# Editing a minibinder against a cupin barrel protein

The target was a Cupin 2 conserved barrel domain-containing protein from bacteria.

Target sequence: MLEIIRIPQGKVFIKQTSAGTSEGLLSLDPGQEISGHNKPIFEELEQLRGESIIRIYEETSVIMEKKLMPGDKYTIPMNKTHTHLNPLDSPSVLMWKFHGNAMDIINLLRINYGQ

Starting binder: SEEFFELAFGNDPEFMKELGKEAVKYLPKGNVKGLKRKAKERYKEGLKEVYEEKGKLDEVSDEELEEEAEVLYLNEVSQFKNEEEFAETLAANQ

In silico complex, binder last:
């Protein structure tokens, strides 16, 4: 079932969740940045509209920065803290897919911002 | 995306036919904007139904519905090479 969670930085769309995979979309408002997760699961991204800047951290240092243009795909490595930034003055939309059990991440999002 | 795409097409067989006819209408001109508009209108209708079932229709503006419909449209098109291929697939289902 489709679930839409409003967050301060935009909206999270949840298409499906399970112990094995979860998938949805992220719409970031202009200039907004949101923290990702650092769990032992893979996260695949595909930029659909606008741009995203993905920053991968080791502790407090950025060790990788990747700009995604529409059509670009990127896989965030396991156990890495990361952020998603919309550098533009229009909405940024990307697809996300977790490979593994991300139910705690999704449930925390529901607890903090859900209905 | 499957769930919402089915909602847009599975709930109204006549709308599914109209959407396919809209796709055929725009293919010869290379202009998919009319198809996009029609598809987004259907996504907005589906979103209103979901919000209404949750008792939250009064918590969403038309502008928000439009933005959410745009995101769902983008998700649906992402399963194809481009908007033209999406339109061709819809037309072929006529």
């Amino acid at each position: 079932m489709l679930e839409i969670i409003r967050i301060p930085q935009g909206k999270v769309f949840i298409k499906q969740t399970s112990a094995g995979t979860s998938e949805g979309l992220l719409s970031l408002d202009p200039g907004q940045e949101i923290s990702g997760h650092n769990k032992p699961i893979f996260e695949e991204l595909e930029q659909l509209r606008g741009e995203s800047i993905i920053r991968i951290y080791e502790e407090t240092s950025v060790i990788m920065e990747k700009k995604l243009m529409p059509g670009d795909k990127y896989t965030i490595p396991m156990n890495k803290t990361h952020t998603h930034l919309n550098p533009l003055d229009s909405p940024s939309v990307l697809m996300w897919k977790f490979h593994g059990n991300a139910m705690d991440i999704i449930n925390l999002l529901r607890i903090n911002y859900g209905q | 995306s499957e769930e919402f795409f089915e909602l847009a097409f599975g709930n109204d067989p006549e709308f599914m036919k109209e959407l396919g006819k809209e796709a055929v209408k725009y293919l010869p001109k290379g202009n998919v904007k009319g198809l996009k508009r029609k598809a987004k209108e259907r996504y907005k209708e589906g979103l209103k139904e979901v919000y209404e079932e949750k008792g939250k229709l009064d918590e969403v503006s038309d502008e928000e519905l439009e933005e959410e419909a745009e995101v769902l449209y983008l998700n649906e098109v992402s399963q194809f090479k481009n908007e033209e291929e999406f339109a061709e697939t819809l037309a072929a289902n006529q």

All structures and binding effects described here came from computational prediction, not laboratory measurement.

## Mutant 1: E64W, N75I

On binder helix 3, Glu64 formed salt bridges with target Arg6 and Lys11, while Asn75 hydrogen-bonded to target Lys15 and touched Leu25. Placed in the starting design, these edits shifted predicted binding very unfavorably. No reliable pose emerged, perhaps because neither hydrophobic replacement could sustain those polar interactions.

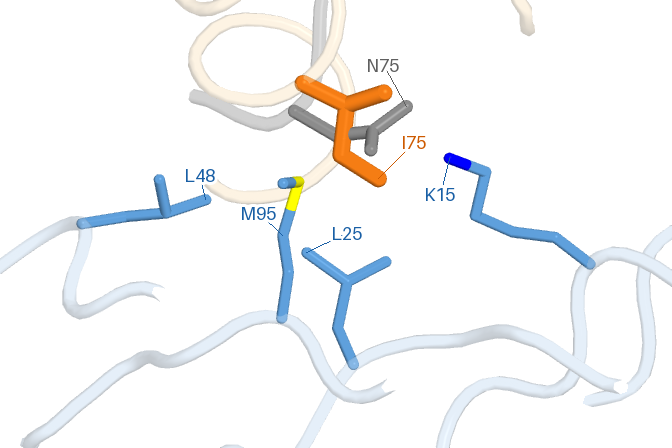
N75I overlaid on the earlier pose near target Lys15 and Leu25, with the old side chain gray, the new one orange and target residues blue. These views use one predicted model apiece and draw its polar contacts as dashes; the description keeps to bonds found in a majority of the models.

## Mutant 2: S78W

Binder Ser78, on helix 3, sat against target Leu48 and Met95. The takeaway for S78W: predicted binding deteriorated. The binder's placement became uncertain, suggesting that an indole was too bulky here.

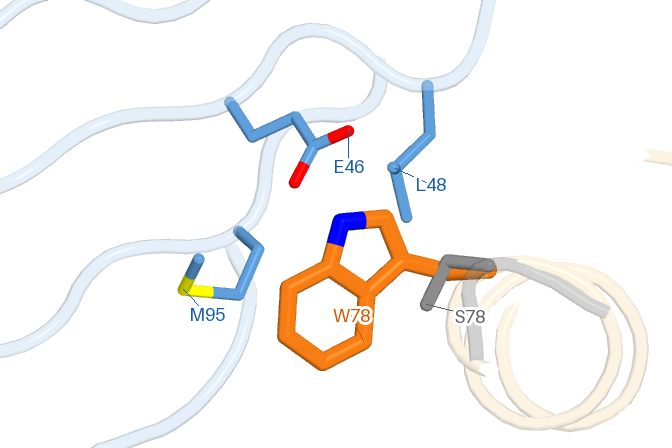
S78W beside target Glu46, Leu48 and Met95.

## Mutant 3: E3L, E64Q, E67I

Binder Glu3, in a loop, hydrogen-bonded to the backbone of target Met1. On helix 3, Glu64 paired with target Arg6 and Lys11, and Glu67 grazed that lysine. This mutant's predicted binding trailed that of the current lead, with no dependable pose. Removing negative charge beside basic residues may have been responsible.

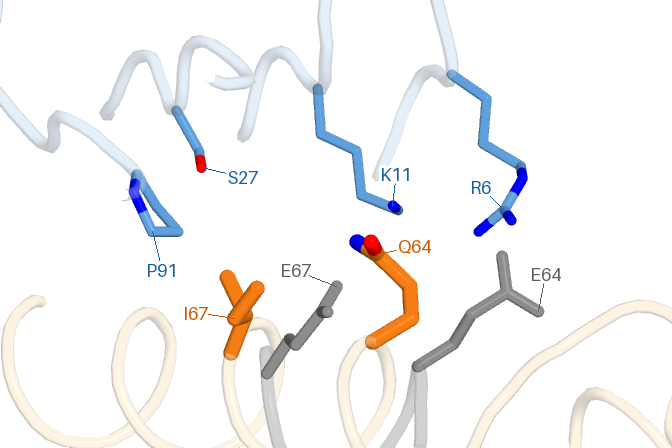
E64Q and E67I near target Arg6, Lys11 and Ser27.

## Mutant 4: Y51W

Binder Tyr51, on helix 2, only brushed target Ile4 and Arg6. Quick pass on Y51W: it seemed to help predicted binding, and became the current lead. Trp51 packed against both residues, probably because its larger ring reached farther. Binder Lys54 also gained a hydrogen bond to the backbone of target Ile4, and binder Glu64 settled against target Lys11.

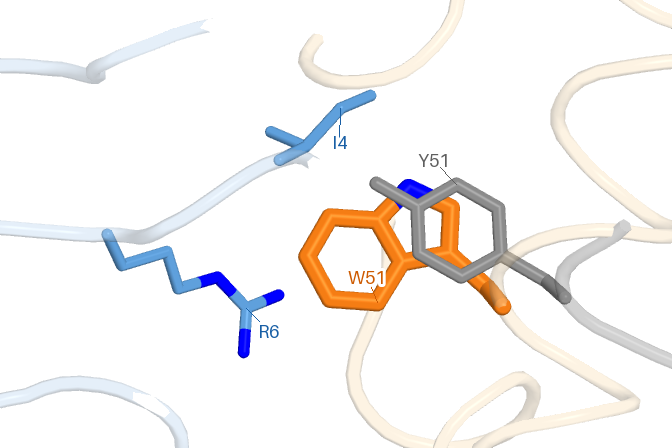
Y51W beside target Ile4 and Arg6.

## Mutant 5: K56L, E64M, N75Y

Binder loop residue Lys56 hydrogen-bonded to the backbone of target Gln115, Glu64 bridged target Arg6 and Lys11, and Asn75 bonded to target Lys15. The modeled complex suggested looser binding than the current lead's. Tyr75 kept its hydrogen bond and reached target Met95, but Leu56 retained only packing, Met64 made no salt bridges, and binder Glu59 lost its backbone bond to target Arg6. The polar losses likely outweighed the added packing.

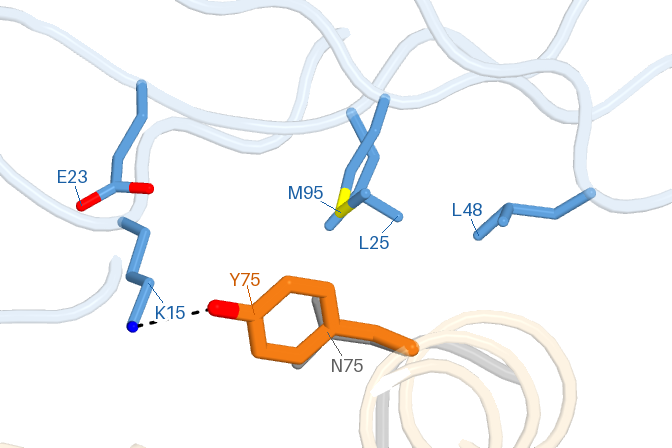
N75Y among target Lys15, Leu25 and Met95.

## Mutant 6: F9Y, W51Y, L74I

Binder loop residue Phe9 touched target Leu2, Trp51 covered target Ile4 and Arg6, and Leu74 on helix 3 met target Leu48, Arg49 and Val93. This mutant's predicted affinity sank below the current lead's. Ile74 kept the same partners, but Tyr9 lost contact and Tyr51 only skimmed target Ile4. Undoing Y51W plausibly explained part of the decline.

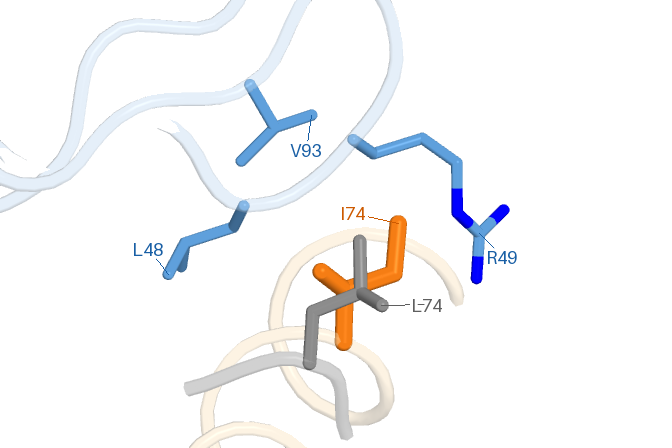
L74I beside target Leu48, Arg49 and Val93.

## Mutant 7: F5Y, L72F

Phe5, on the binder's strand, had no stable target contact, while Leu72 on helix 3 rested on target Leu2. In the current lead, these edits shifted computed binding unfavorably. Phe72 reached target Leu2, Ile4 and Phe13, but the pose moved, breaking binder Lys54's hydrogen bond and Glu68's salt bridge to target Lys11. Accommodating the larger ring may have displaced the binder.

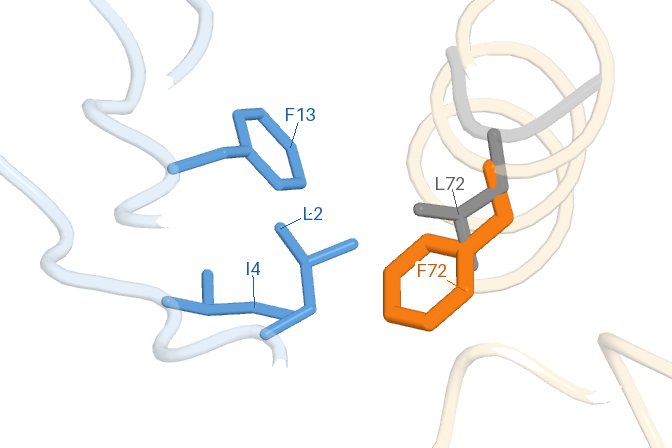
L72F near target Leu2, Ile4 and Phe13.

## Mutant 8: E68Y, E70K, V71D

Along binder helix 3, Glu68 paired with target Lys11, Glu70 paired with target Arg49, and Val71 nestled among target Phe13, Leu25 and Val93. The takeaway: predicted binding deteriorated sharply. No trustworthy pose remained. Likely causes included a lysine facing an arginine and a carboxylate pushed into a hydrophobic patch.

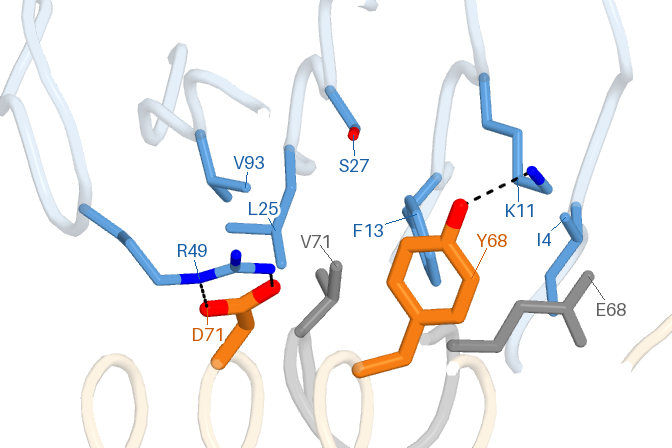
V71D and E68Y near target Lys11, Phe13, Leu25 and Val93.

## Mutant 9: R42Y, K56E

Binder Arg42, on helix 2, had no lasting target contact, while Lys56 bonded to the backbone of target Gln115. Predicted binding resembled that of the current lead, which stayed. Glu56 hydrogen-bonded to target Gln115 and added a salt bridge to Arg6, so an extra charge pair did not guarantee a gain.

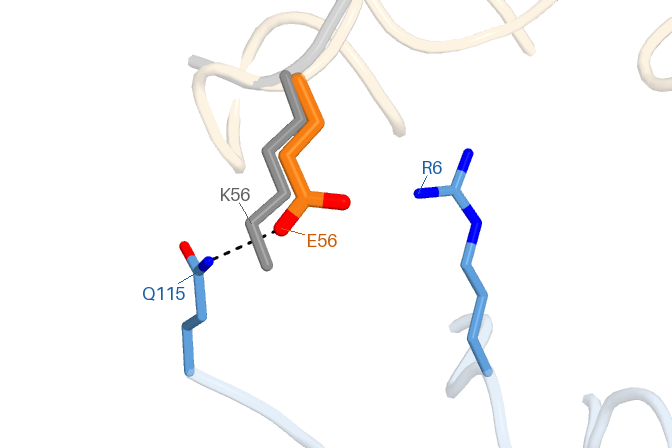
K56E beside target Arg6 and Gln115.

## Mutant 10: E70R, L72M

Binder Glu70 formed a salt bridge with target Arg49, and Leu72 contacted target Leu2. Quick pass on this pair: it seemed to hurt predicted binding badly. The complex could not be placed with confidence. As in mutant 8, a positive charge facing target Arg49 was a suspect, though neither mutant isolated it.

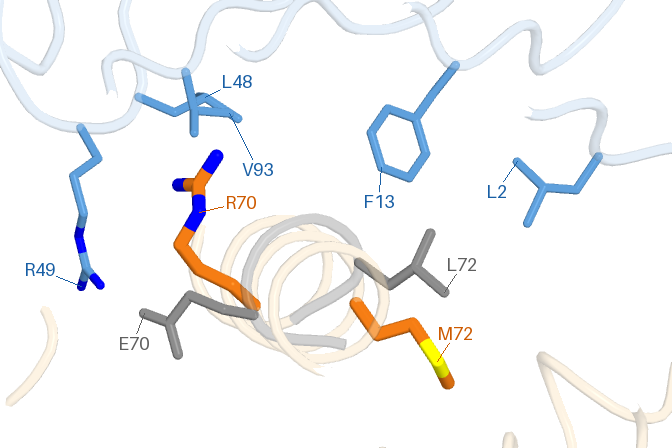
L72M and E70R overlaid on the earlier pose near target Leu2, Phe13 and Arg49.

## Mutant 11: E2K, K54R, E59K

Binder Glu2 lacked a steady partner, Lys54 bonded to the backbone of target Ile4, and loop residue Glu59 held target Arg6 through a salt bridge and a backbone hydrogen bond. The modeled complex suggested that these edits loosened binding. Arg54 preserved its bond, but Lys59 scarcely reached target Arg6, consistent with charge repulsion.

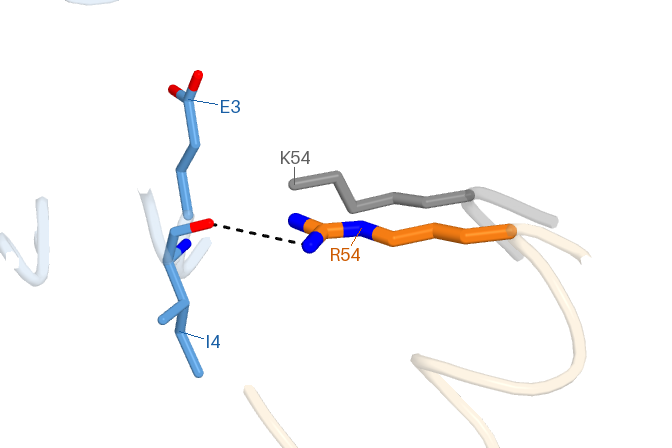
K54R near target Glu3 and Ile4.

## Mutant 12: E3A

In the current lead, binder Glu3 no longer had a consistent target contact. The mutant's predicted affinity stayed about level, and the edit was not kept. Ala3 found no partner either, so the side chain appeared dispensable in this pose.

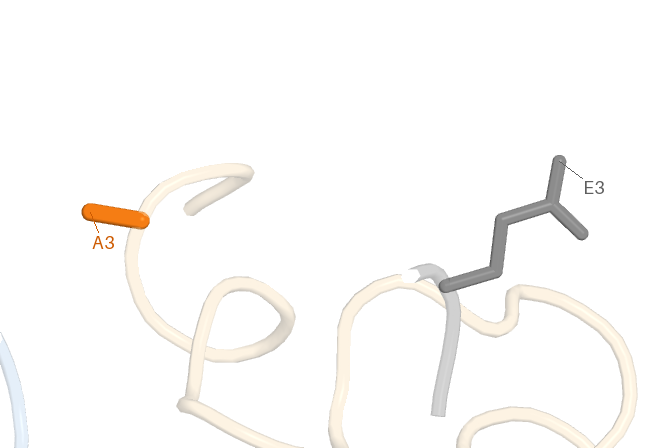
E3A with the old binder overlaid on the new pose and no target residue close enough to draw.

## Mutant 13: F5E, K54L

Binder Phe5 had no regular target partner, while Lys54 hydrogen-bonded to the backbone of target Ile4. Placed in the current lead, these edits shifted predicted binding very unfavorably, leaving no convincing pose. Leucine's side chain cannot donate that bond, and swapping an aromatic ring for a charge may have disturbed the binder's own fold.

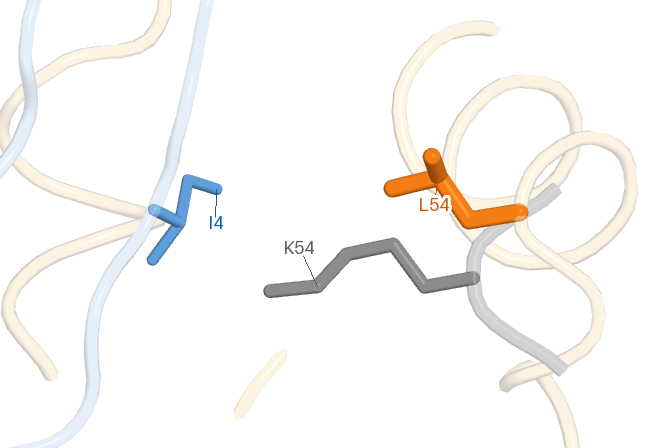
K54L overlaid on the earlier pose beside target Ile4.

## Mutant 14: K56H, L72R

Binder Lys56 engaged target Gln115, and Leu72 lay against target Leu2. The takeaway here: computed binding deteriorated greatly. His56 hardly met Gln115, and although Arg72 still touched Leu2, the pose moved. Binder Glu67 took over target Lys11 from Glu64, and binder Lys54 lost its hydrogen bond. A charge probably suited the nonpolar surface around target Leu2 poorly.

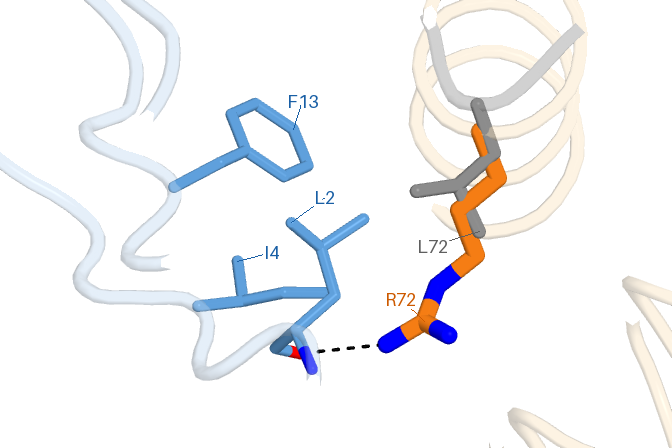
L72R near target Leu2, Ile4 and Phe13.

## Mutant 15: F5W, E64Q

Binder Phe5 made no persistent target contact, whereas Glu64 paired with target Arg6 and Lys11. Predicted binding trailed that of the current lead. Trp5 gained nothing, Gln64 only grazed the basic pair, and binder Glu59 lost its backbone bond to target Arg6. Since glutamine is close to glutamate in size, the missing charge was the likely problem.

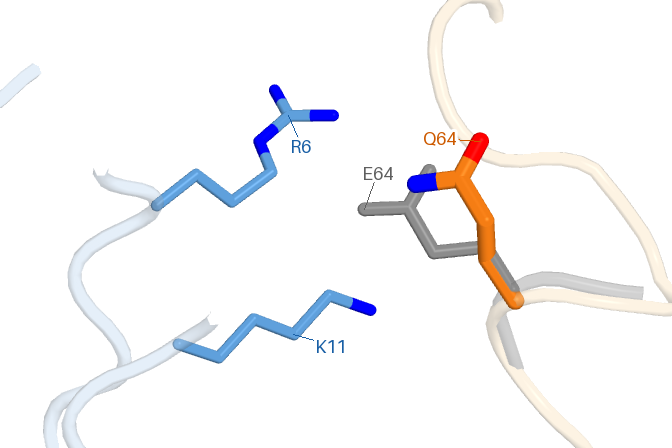
E64Q beside target Arg6 and Lys11.

## Mutant 16: E3A, V32L, E68I

Binder Glu3 and helix 2 residue Val32 had no stable target contacts, while Glu68 touched target Phe13 and formed a salt bridge with Lys11. Quick pass on these edits: they seemed to help predicted binding, and all were carried forward.

Ile68 packed against target Ile4, Lys11 and Phe13, Ala3 brushed the target, and Leu32 stayed out of contact. The pose shifted, letting binder Glu67 pair with target Lys11 and binder Glu6 touch target Met1, while binder Lys54 and Lys56 lost their hydrogen bonds. A better hydrophobic fit at position 68 was the likeliest explanation, since E3A alone had been neutral, but V32L could have contributed.

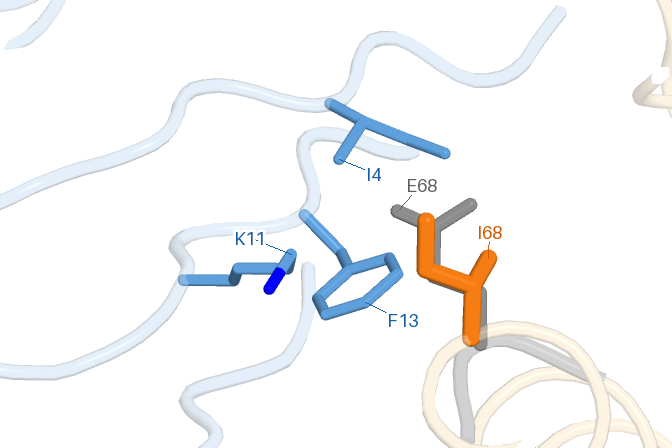
E68I among target Ile4, Lys11 and Phe13.

## Mutant 17: A3E, T89S

Binder Ala3 lightly touched target Glu3, Ile4, Gly114 and Gln115, while Thr89 on helix 4 had no steady partner. The modeled complex suggested essentially unchanged binding, so the current lead stayed. The restored glutamate only skimmed target Gln115, Ser89 made no contact, and binder Glu6 left target Met1. These peripheral contacts apparently mattered little.

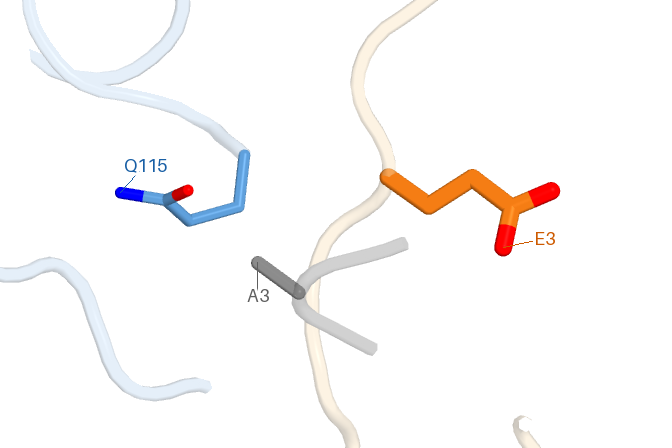
A3E near target Gln115, with the old binder overlaid on the new pose.

## Mutant 18: G10L, Y73W

Neither binder Gly10, in a loop, nor Tyr73, on helix 3, consistently touched the target. This mutant's predicted affinity rose above the current lead's, and both edits were kept. Leu10 packed against target Leu2, while Trp73 remained uninvolved in steady contacts. Binder Ser1 also gained a hydrogen bond to the backbone of target Gly114, and binder Phe4 met target Ile5. The leucine may have anchored the binder's N-terminal segment, although an indirect effect of Trp73 remained possible.

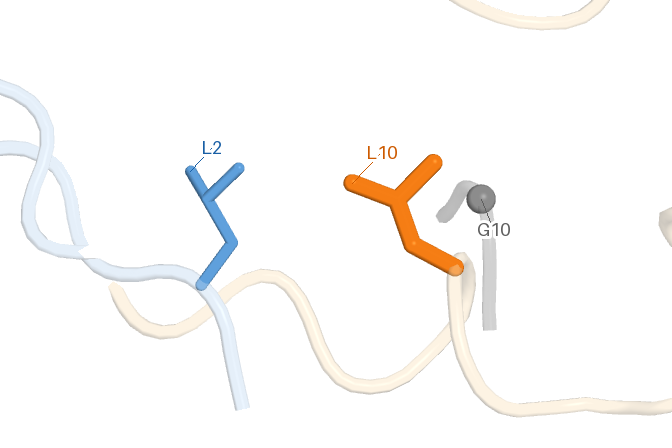
G10L beside target Leu2, with the old binder overlaid on the new pose.

## Mutant 19: S1A, F5Y, V71A

Binder Ser1 bonded to target Gly114, Phe5 now shared a backbone hydrogen bond with target Ile4, and Val71 contacted target Phe13 and Val93. In the current lead, these edits shifted predicted binding unfavorably. Tyr5 kept its backbone bond and added a hydrogen bond to target Arg6. However, Ala1 moved to target Tyr113, binder positions 1 and 2 lost their bonds to Gly114, and Ala71 no longer reached target Val93. Trimming those side chains probably cost more than the tyrosine supplied.

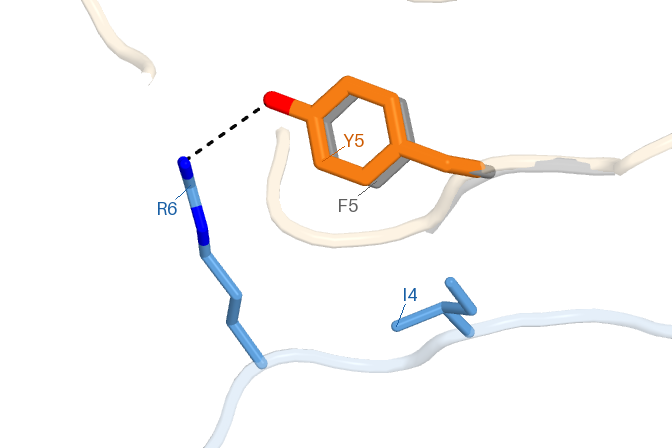
F5Y beside target Ile4 and Arg6.

## What this target wants from a binder

The best design was mutant 18, carrying E3A, G10L, V32L, Y51W, E68I and Y73W. Its predicted binding was far better than the starting design's, with a confidently modeled interface.

Final binder: SEAFFELAFLNDPEFMKELGKEAVKYLPKGNLKGLKRKAKERYKEGLKEVWEEKGKLDEVSDEELEEIAEVLWLNEVSQFKNEEEFAETLAANQ

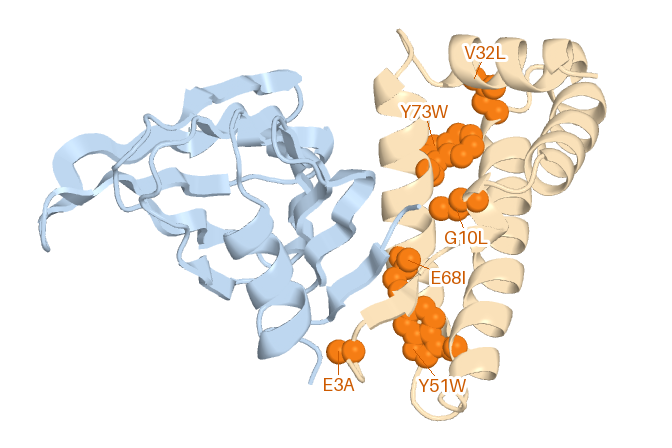
The final complex, with the target pale blue, the binder pale orange and side chains that differ from the start as orange spheres.

The predictions favored a hydrophobic face on binder helix 3: Ile68 against target Ile4 and Phe13, Val71 against Phe13 and Val93, Leu72 against Leu2, and Leu74 against Arg49 and Val93. Binder Leu10 added cover for target Leu2, and the broad ring of Trp51 lay on target Arg6. Only Y51W showed its benefit in isolation.

Around that face, they favored complementary polar groups: binder Glu64 for target Arg6 and Lys11, Glu67 for Lys11, Glu70 for Arg49, Glu59 near Arg6, and Asn75 for Lys15. The binder's N-terminal segment added backbone hydrogen bonds to target Leu2, Ile4, Arg6 and Gly114.

They disfavored tryptophan in place of the binder's small Ser78. On the less direct evidence of combined edits, they also disfavored neutralizing binder position 64, positive charge at 59 or 70, charge or a smaller side chain at 71, and replacing the leucine at 72.